Student: The target is a CDGSH-type zinc finger domain protein from Planctomycetia: MNSQVDLLQTQPQMNEVIIRTRENGPLVITGPVTIIDHQYSRFDLPPGKNIALCRCGASQNKPFCDGAHRQCGFIATELATGHNSPDASH

The starting antibody Fv, numbered sequentially along each chain, is: VH: EVQLVESGGGVVQPGGSLRLSCAASGFTISSLNTHWVRQAPGKGLEWVSVIKGSSGSTYYADSVKGRFSISRDDSKNSLYLQMNSLRTEDTALYYCAKEEWLKVPGDDYYALIILVWGQGTTVTVSS VL: QSVLTQPPSASGTPGQRVTISCSGSSSKTAALPVNWYQQLPGTAPKLLIYSNSYRRSGVPDRFSGSKSGTSASLAISGLQSEDEADYYCAARIPNNRIVFGGGTKLTVL

Here is the predicted structure of the unmutated complex.
């Protein structure tokens, strides 16, 4: 039985803040947000609707993703639904 | 058209002071980080200072810390570098420079890179 | 010494390929992505390459950047006389601070 969800059905609502994990990559925020530092000052945000946050710790523009996860070998493949892989050969 | 125009350079003696200005047009000076970068005659580029866009936080190269002060005036859309206790090794062409978000291939990735430079203003510190 | 090390000079003849290296002095600086600037005589620096390998819009595709392990490289293929300039690598470190390499003077023979 296939438990995969159609991705079109999971697209975010325009009035909702959604945080999506990207496979081996950043946390991606869709929706209006303010991001502040540990002294409560605001960060300047990248352009666009989606804000990608560093998950791997290697970005040179923290807290924002600059693509560094591709070069540091970051692995994060967990899914919220369905089967965990270890594969069926267990 | 984003532009940066430096002014206020000149000749001063060691121990003197000088204030550099950088007039910004085509963007709001507080919208992103802006920098001073200098280049001694016949030498390479040396980063001097930054003021962050939203927070206004400032950082300095060790070689100028305690002597130089970066600031901005939002009403004049201008960046400043106050230089005190000047030394002969501060002799250089001083650029102001602006960061910009440059897209990195893939979705939603951006790098923040110095992209726009002024023409520079010359500071000479000599007896 | 500079945190980022470049050869002080490089040379080539028209049509050839030239590479300019950039390496960090410590393991942390060696891992940093680099940006590449061209400075023609008497002009402000101009961004060519950012984040190791992405070409700025309008830069000819004969300019390319790469990073292998701890060494970044700028390559210029099909060398032309107008490529004679100083070339700087740069990296971002915490708090929006920037470090520049010492620069490489490229001569086209």
């Amino acid at each position: 039985m296939n438990s995969q969800v159609d991705l079109l059905q999971t697209q975010p609502q325009m009035n909702e803040v959604i945080i999506r994990t990207r496979e081996n990559g950043p946390l991606v925020i869709t929706g209006p947000v303010t991001i502040i530092d540990h002294q409560y000052s605001r960060f300047d945000l990248p352009p666009g609707k989606n804000i990608a946050l560093c998950r791997c710790g290697a970005s040179q523009n923290k807290p924002f993703c600059d693509g560094a996860h591709r070069q540091c070998g970051f692995i994060a493949t967990e899914l919220a639904t369905g089967h965990n892989s270890p594969d069926a050969s267990h | 058209e984003v532009q940066l125009v430096e002014s206020g350079g000149g000749v001063v003696q060691p121990g003197g002071s000088l204030r550099l200005s950088c007039a910004a047009s085509g963007f709001t000076i507080s919208s992103l980080n802006t920098h001073w970068v200098r280049q001694a005659p016949g030498k390479g580029l040396e980063w001097v200072s930054v003021i962050k866009g939203s927070s206004g936080s400032t950082y300095y190269a060790d070689s100028v810390k305690g002597r130089f002060s970066i600031s901005r005036d939002d009403s004049k859309n201008s960046l400043y570098l106050q230089m005190n206790s000047l030394r002969t090794e501060d002799t250089a062409l001083y650029y102001c420079a602006k960061e910009e978000w440059l897209k990195v291939p893939g979705d939603d990735y951006y790098a923040l890179i110095i992209l726009v430079w002024g023409q520079g203003t010359t500071v000479t510190v000599s007896s | 010494q500079s945190v980022l090390t470049q050869p002080p000079s490089a040379s080539g003849t028209p049509g050839q390929r030239v590479t300019i290296s950039c390496s960090g002095s410590s393991s942390k600086t060696a891992a940093l992505p680099v940006n590449w600037y061209q400075q023609l005589p008497g002009t402000a620096p101009k961004l060519l390459i950012y984040s190791n390998s992405y070409r700025r819009s309008g830069v000819p595709d004969r300019f390319s950047g790469s990073k292998s392990g701890t060494s970044a490289s700028l390559a210029i293929s099909g060398l032309q006389s107008e490529d004679e300039a100083d070339y700087y690598c740069a990296a971002r470190i915490p708090n929006n601070r920037i470090v520049f390499g010492g620069g490489t003077k490229l001569t086209v023979l």

Where do they meet?

Tutor: Mostly on target loops spanning Asp44 to Pro47 and Gln60 to Cys65. CDR-H3 supplies most contacts, while VH Ser54 hydrogen-bonds to target Asp44, and VL Leu32 and Arg92 lie against target Gln60. All structures and binding outcomes here are computed, not measured.

Student: VL Ala30 in CDR-L1 and Pro94 in CDR-L3 make no lasting target contact. Is VL Ala30Lys + Pro94Asp expected to increase affinity?

Tutor: Yes, an increase is expected, and this variant becomes the reference. Lys30 stays clear of the target, and Asp94 only grazes its Gln60. Elsewhere, VH Asp108 gains a salt bridge to target Arg20 and VH Tyr109 shifts toward target Asp66. The benefit may be indirect, and neither replacement can be credited alone.

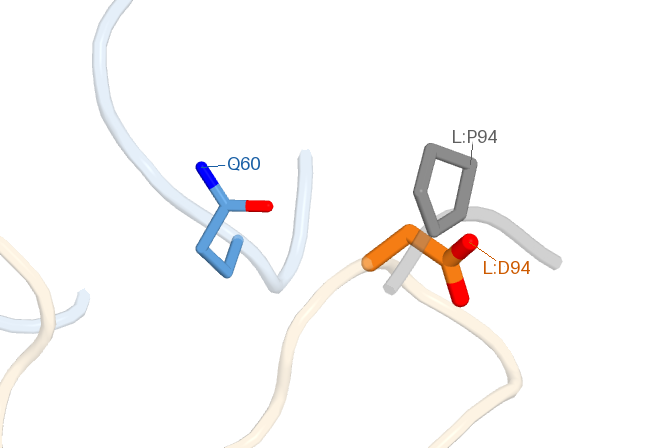
VL Pro94Asp is shown near target Gln60, with the old side chain gray, the new one orange and target residues blue. These views use one predicted model apiece and draw its polar contacts as dashes; the text counts only contacts that most of the models share.

Student: VL Pro33 rests on target Asp66, and VL Arg92 on target Gln60 and Asn61. Does VL Pro33Tyr + Arg92Met hurt or help predicted binding?

Tutor: It hurts, so the reference stays. Tyr33 still meets Asp66, but Met92 hardly reaches its partners, and VL Asn95 loses its backbone hydrogen bond to Gln60. Methionine may suit this polar patch less well than arginine.

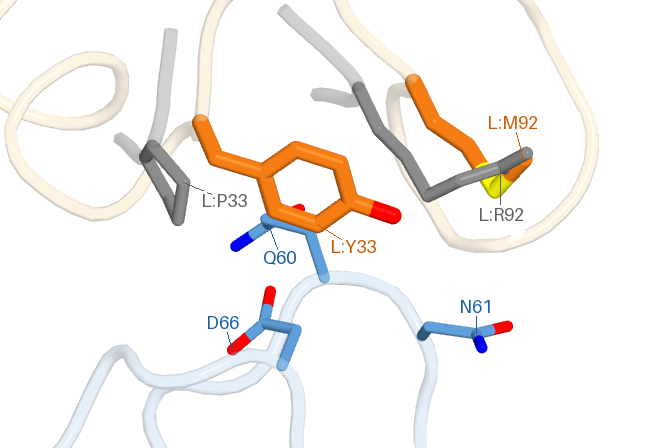
VL Pro33Tyr + Arg92Met is shown with target Gln60, Asn61 and Asp66.

Student: VH Tyr109, in CDR-H3, covers target Cys65, Asp66 and Gly67, while VL Asp94 grazes target Gln60. What happens to predicted affinity with VH Tyr109Phe + VL Asp94Tyr?

Tutor: It holds roughly steady, and neither is kept. Both positions retain their contacts, suggesting that the hydroxyl at 109 is dispensable. VL Asn95 loses contacts, while VL Tyr54 gains a hydrogen bond to target Arg70.

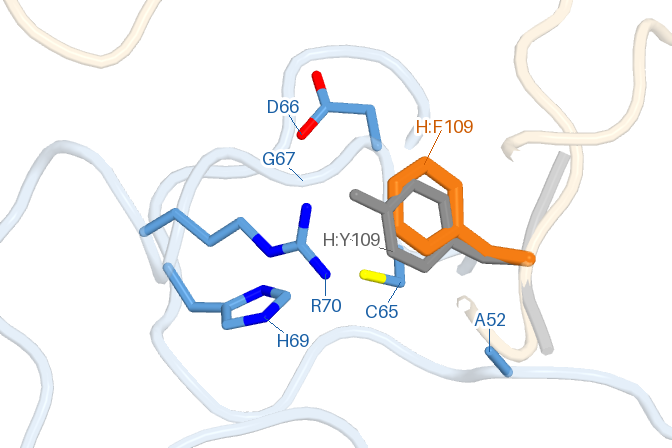
VH Tyr109Phe is shown with target Cys65, Asp66 and Gly67.

Student: VH Asp108 forms salt bridges with target Arg20 and Arg22 and touches Val28; VH Tyr110 lies on target Pro46 and Pro47. Is VH Asp108Glu + Tyr110Trp predicted to be favourable or unfavourable?

Tutor: Favourable, and both enter the reference. Glu108 keeps the same contacts, while Trp110 covers both prolines and adds a hydrogen bond to Pro47's backbone. Indole plausibly suits this spot by combining a broad face with a hydrogen-bond donor, though glutamate's longer reach could also contribute.

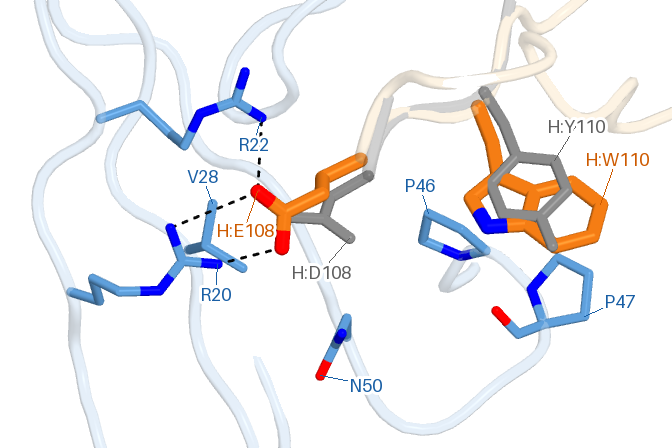
VH Asp108Glu + Tyr110Trp is shown with target Arg20, Arg22, Val28, Pro46 and Pro47.

Student: VH Leu112 presses against target Asn61, and VL Lys28 skims target Gln60. In the model, does VH Leu112Asn + VL Lys28His help or hurt?

Tutor: It hurts, and both are dropped. Asn112 scarcely meets Asn61, and His28 has no steady partner. Leucine's nonpolar bulk probably fills this space better, even beside a polar residue.

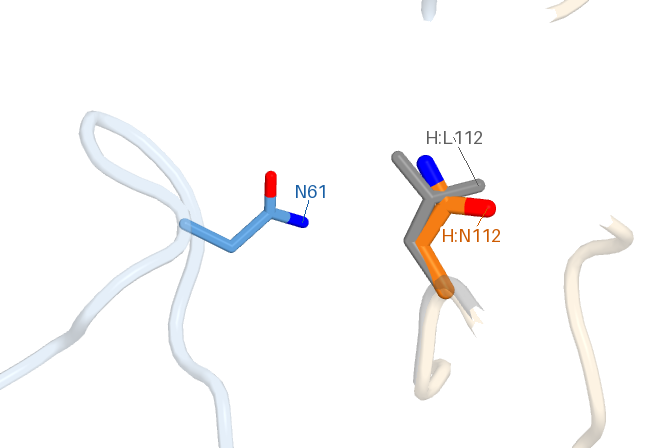
VH Leu112Asn is shown with target Asn61.

Student: VH Tyr109 covers target Cys65 to Gly67. VL Asn95 hydrogen-bonds to the target backbone from Gln60 to Lys62, nestling against the last two residues. Is VH Tyr109Arg + VL Asn95Val expected to increase affinity?

Tutor: No, a large decrease is expected, so the reference stands. No reliable binding arrangement emerges, leaving no contacts to interpret. Losing a ring or a polar amide could each be costly.

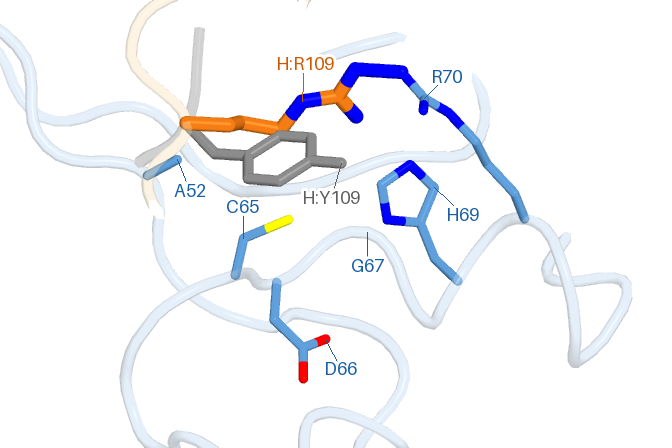
VH Tyr109Arg is shown with target Cys65, Asp66, Gly67 and neighbouring residues.

Student: With VH Tyr109 on that same patch, and VL Asp94 now showing a backbone hydrogen bond to target Gln60, say whether VH Tyr109Met + VL Asp94Leu hurts or helps predicted binding.

Tutor: It hurts greatly, and neither is kept. Met109 touches target Cys65 and His69 but leaves Asp66 and Gly67. Leu94 disengages, and VH Trp110 loses its hydrogen bond. Since phenylalanine was tolerated, 109 probably needs a flat ring, though Leu94 may share the blame.

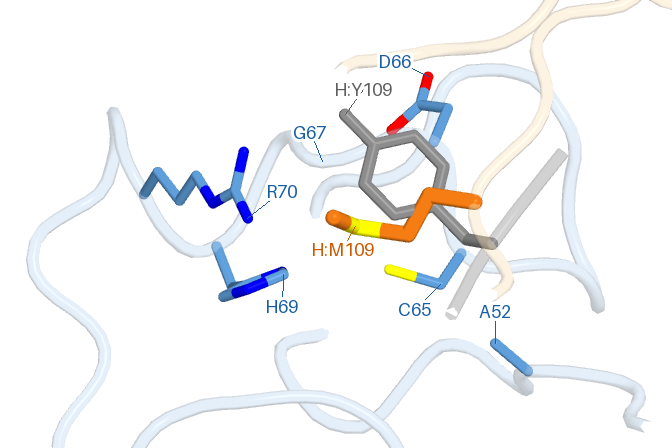
VH Tyr109Met is shown with target Cys65, Asp66, Gly67 and His69.

Student: VH Asp107, in CDR-H3, forms a salt bridge with target Arg70. What happens to predicted affinity with VH Asp107Glu?

Tutor: It rises, giving a new reference, and here a single replacement is responsible. Glu107 keeps the salt bridge and also lies against Arg70, probably thanks to its extra methylene. VH Tyr109 gains contact with target His69, and VL Ala31 with target Ala68.

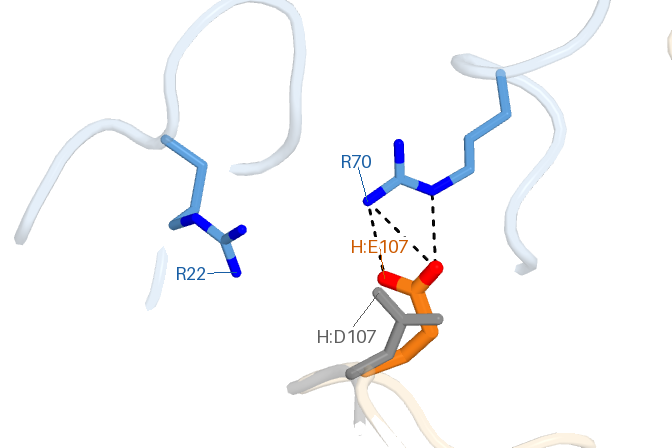
VH Asp107Glu is shown with target Arg22 and Arg70.

Student: VH Asn33, in CDR-H1, just brushes target Asp44, and VL Leu32 leans on target Gln60. State whether VH Asn33Thr + VL Leu32Met is favourable or unfavourable in the model.

Tutor: Neither; it looks neutral, and the reference stays. Thr33 remains peripheral and Met32 still leans on Gln60, so similarly sized side chains seem acceptable. A few contacts elsewhere with Gln60 and Asn61 disappear at little apparent cost.

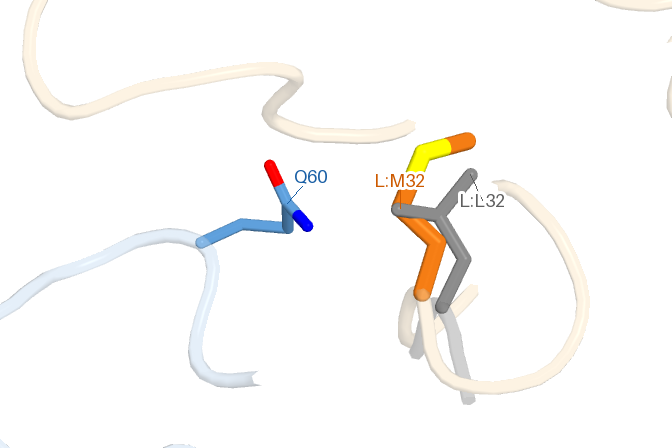
VL Leu32Met is shown with target Gln60.

Student: VL Ala31 tucks against target Ala68 and Cys72, and VL Asp94 has its backbone bond to target Gln60. Does VL Ala31Ser + Asp94Pro help or hurt predicted binding?

Tutor: It hurts, and both are discarded. Ser31 makes only glancing contacts, Pro94 loses the bond, and VL Asn95 loses two hydrogen bonds. Serine may be too polar for that nook, and proline, lacking a backbone NH, may constrain CDR-L3 awkwardly.

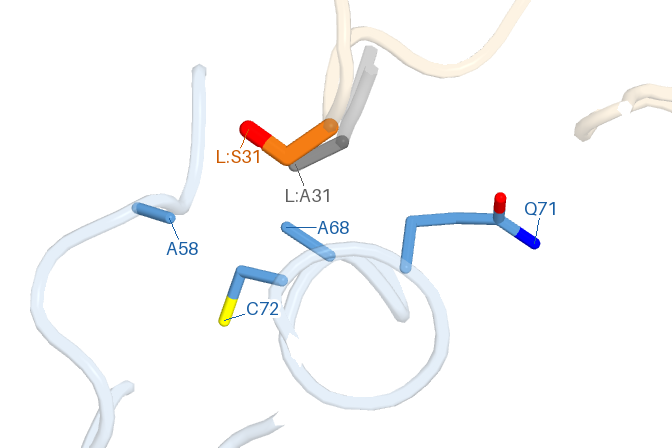
VL Ala31Ser is shown with target Ala58, Ala68, Gln71 and Cys72.

Student: VH Leu32 sits against target Asp44, and VL Asn95 holds the target backbone from Gln60 to Lys62. Is VH Leu32Tyr + VL Asn95Arg expected to increase affinity?

Tutor: No, a large drop is expected, leaving the reference unchanged. Tyr32 loses the target. Arg95 reaches target Phe43 and still bonds to Gln60 and Asn61, but gives up the bonds to the Asn61 and Lys62 backbone. Asparagine's compact amide probably fits better, although Tyr32 confounds the comparison.

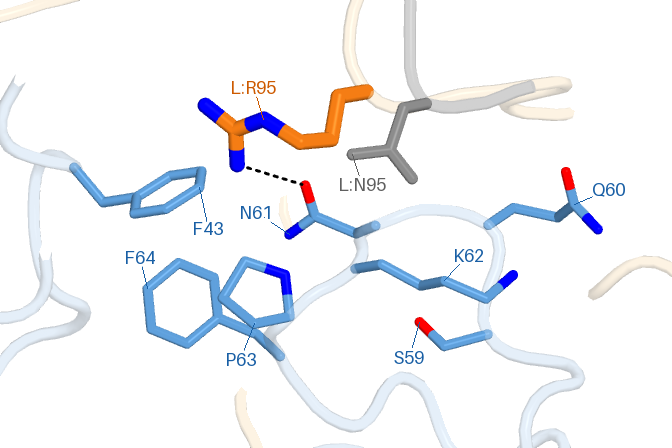
VL Asn95Arg is shown with target Phe43, Gln60, Asn61 and Lys62.

Student: VH Glu108 pairs with target Arg20 and Arg22, while VL Ile93 skims target Gln60. Does VH Glu108Tyr + VL Ile93Ser hurt or help in the model?

Tutor: It hurts, so neither carries forward. Tyr108 lies against target Arg22, Val28 and Asn50 but forms no salt bridge, and Ser93 remains marginal. Losing the negative charge beside two arginines is the likelier cause.

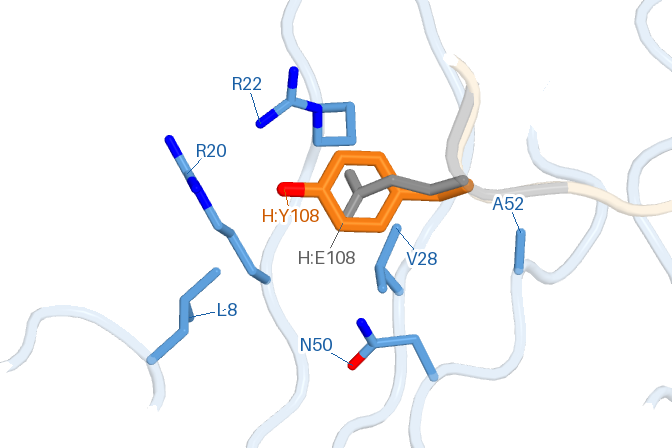
VH Glu108Tyr is shown with target Arg20, Arg22, Val28 and Asn50.

Student: VH Trp101, in CDR-H3, covers target Leu45, Pro46, Pro47 and Phe64 and hydrogen-bonds to Leu45's backbone. VL Pro33 rests on target Asp66. What happens to predicted affinity with VH Trp101Val + VL Pro33His?

Tutor: It falls sharply, and the reference stays. Val101 reaches only Pro47. His33 adds hydrogen bonds to target Asp66 and Gln71, but these apparently cannot offset uncovering so much hydrophobic surface.

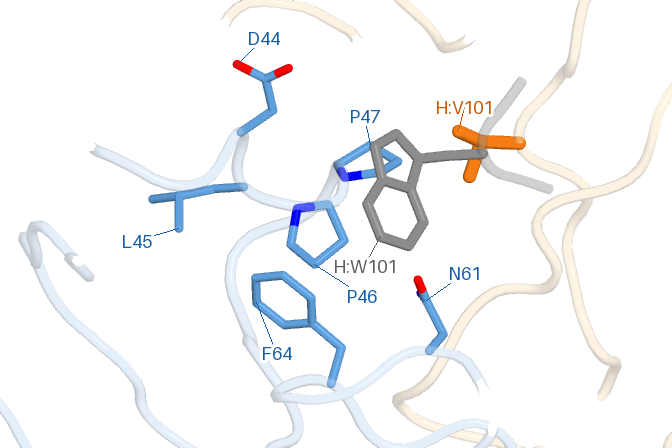
VH Trp101Val is shown with target Leu45, Pro46, Pro47 and Phe64.

Student: VL Asn52, in CDR-L2, and VL Ile93 only brush target Gln71 and Gln60, respectively. Is VL Asn52Ser + Ile93His predicted to be favourable or unfavourable?

Tutor: Unfavourable, and both are dropped. Ser52 loses contact and His93 stays marginal, which explains little. VH Glu107 and VL Ala31 pack less closely against the target, so the effect may be indirect.

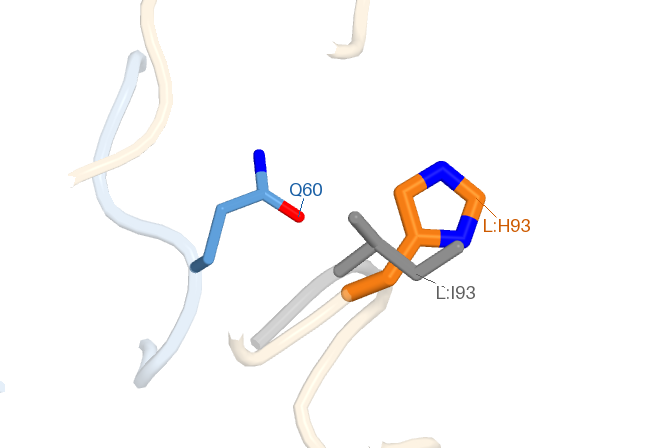
VL Ile93His is shown with target Gln60.

Student: VH Trp101 covers that hydrophobic patch, and VL Asp94 bonds through its backbone to target Gln60. Does VH Trp101Tyr + VL Asp94Thr help or hurt predicted binding?

Tutor: Neither, and the reference is retained. Tyr101 leaves target Leu45 and Phe64 but keeps both prolines and hydrogen-bonds to target Asn61. Thr94 preserves the backbone bond. Another aromatic ring seems able to serve at 101 where valine falls short.

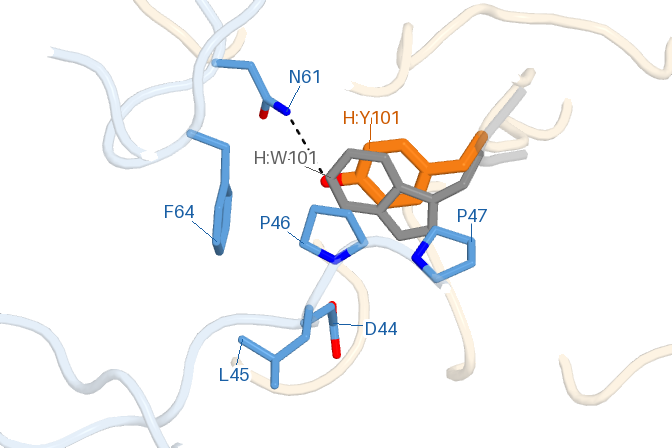
VH Trp101Tyr is shown with target Leu45, Pro46, Pro47, Asn61 and Phe64.

Student: Which design is best overall?

Tutor: The current reference, predicted to bind far better than the start, with a confidently modelled interface. It carries VH Asp107Glu + Asp108Glu + Tyr110Trp and VL Ala30Lys + Pro94Asp: VH: EVQLVESGGGVVQPGGSLRLSCAASGFTISSLNTHWVRQAPGKGLEWVSVIKGSSGSTYYADSVKGRFSISRDDSKNSLYLQMNSLRTEDTALYYCAKEEWLKVPGEEYWALIILVWGQGTTVTVSS VL: QSVLTQPPSASGTPGQRVTISCSGSSSKTKALPVNWYQQLPGTAPKLLIYSNSYRRSGVPDRFSGSKSGTSASLAISGLQSEDEADYYCAARIDNNRIVFGGGTKLTVL

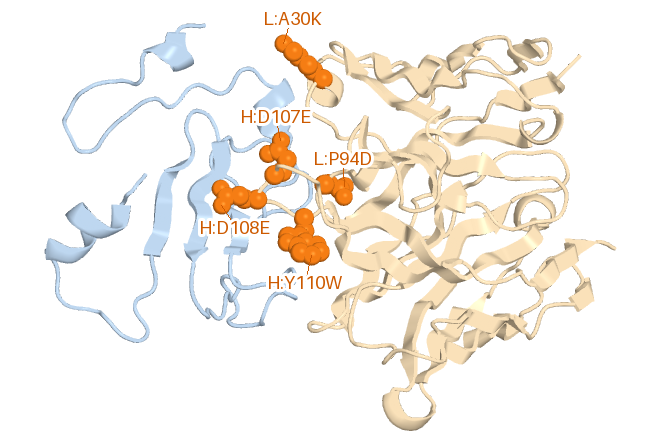
The final complex shows the target in pale blue, the binder in pale orange and the changed side chains as orange spheres.

Student: What does this target want from a binder?

Tutor: The predictions favor an aromatic, acidic CDR-H3. That means tryptophan or tyrosine at VH 101 and tryptophan at VH 110 over the target's Pro46 and Pro47, and tyrosine or phenylalanine at VH 109 over its Cys65 to Gly67. Glutamates at VH 107 and 108 meet target Arg70 and the Arg20 and Arg22 pair.

Along the target's Gln60 to Lys62, they favor keeping VL Asn95, VL Arg92 and VH Leu112, while VL 94 accepts aspartate, threonine or tyrosine. Small, nonpolar VL Ala31 suits target Ala68 and Cys72.

They argue against removing the rings at VH 101 and 109, neutralizing VH 108, or putting proline or leucine at VL 94. Only VH Asp107Glu is isolated, so the other preferences remain inferences from paired replacements.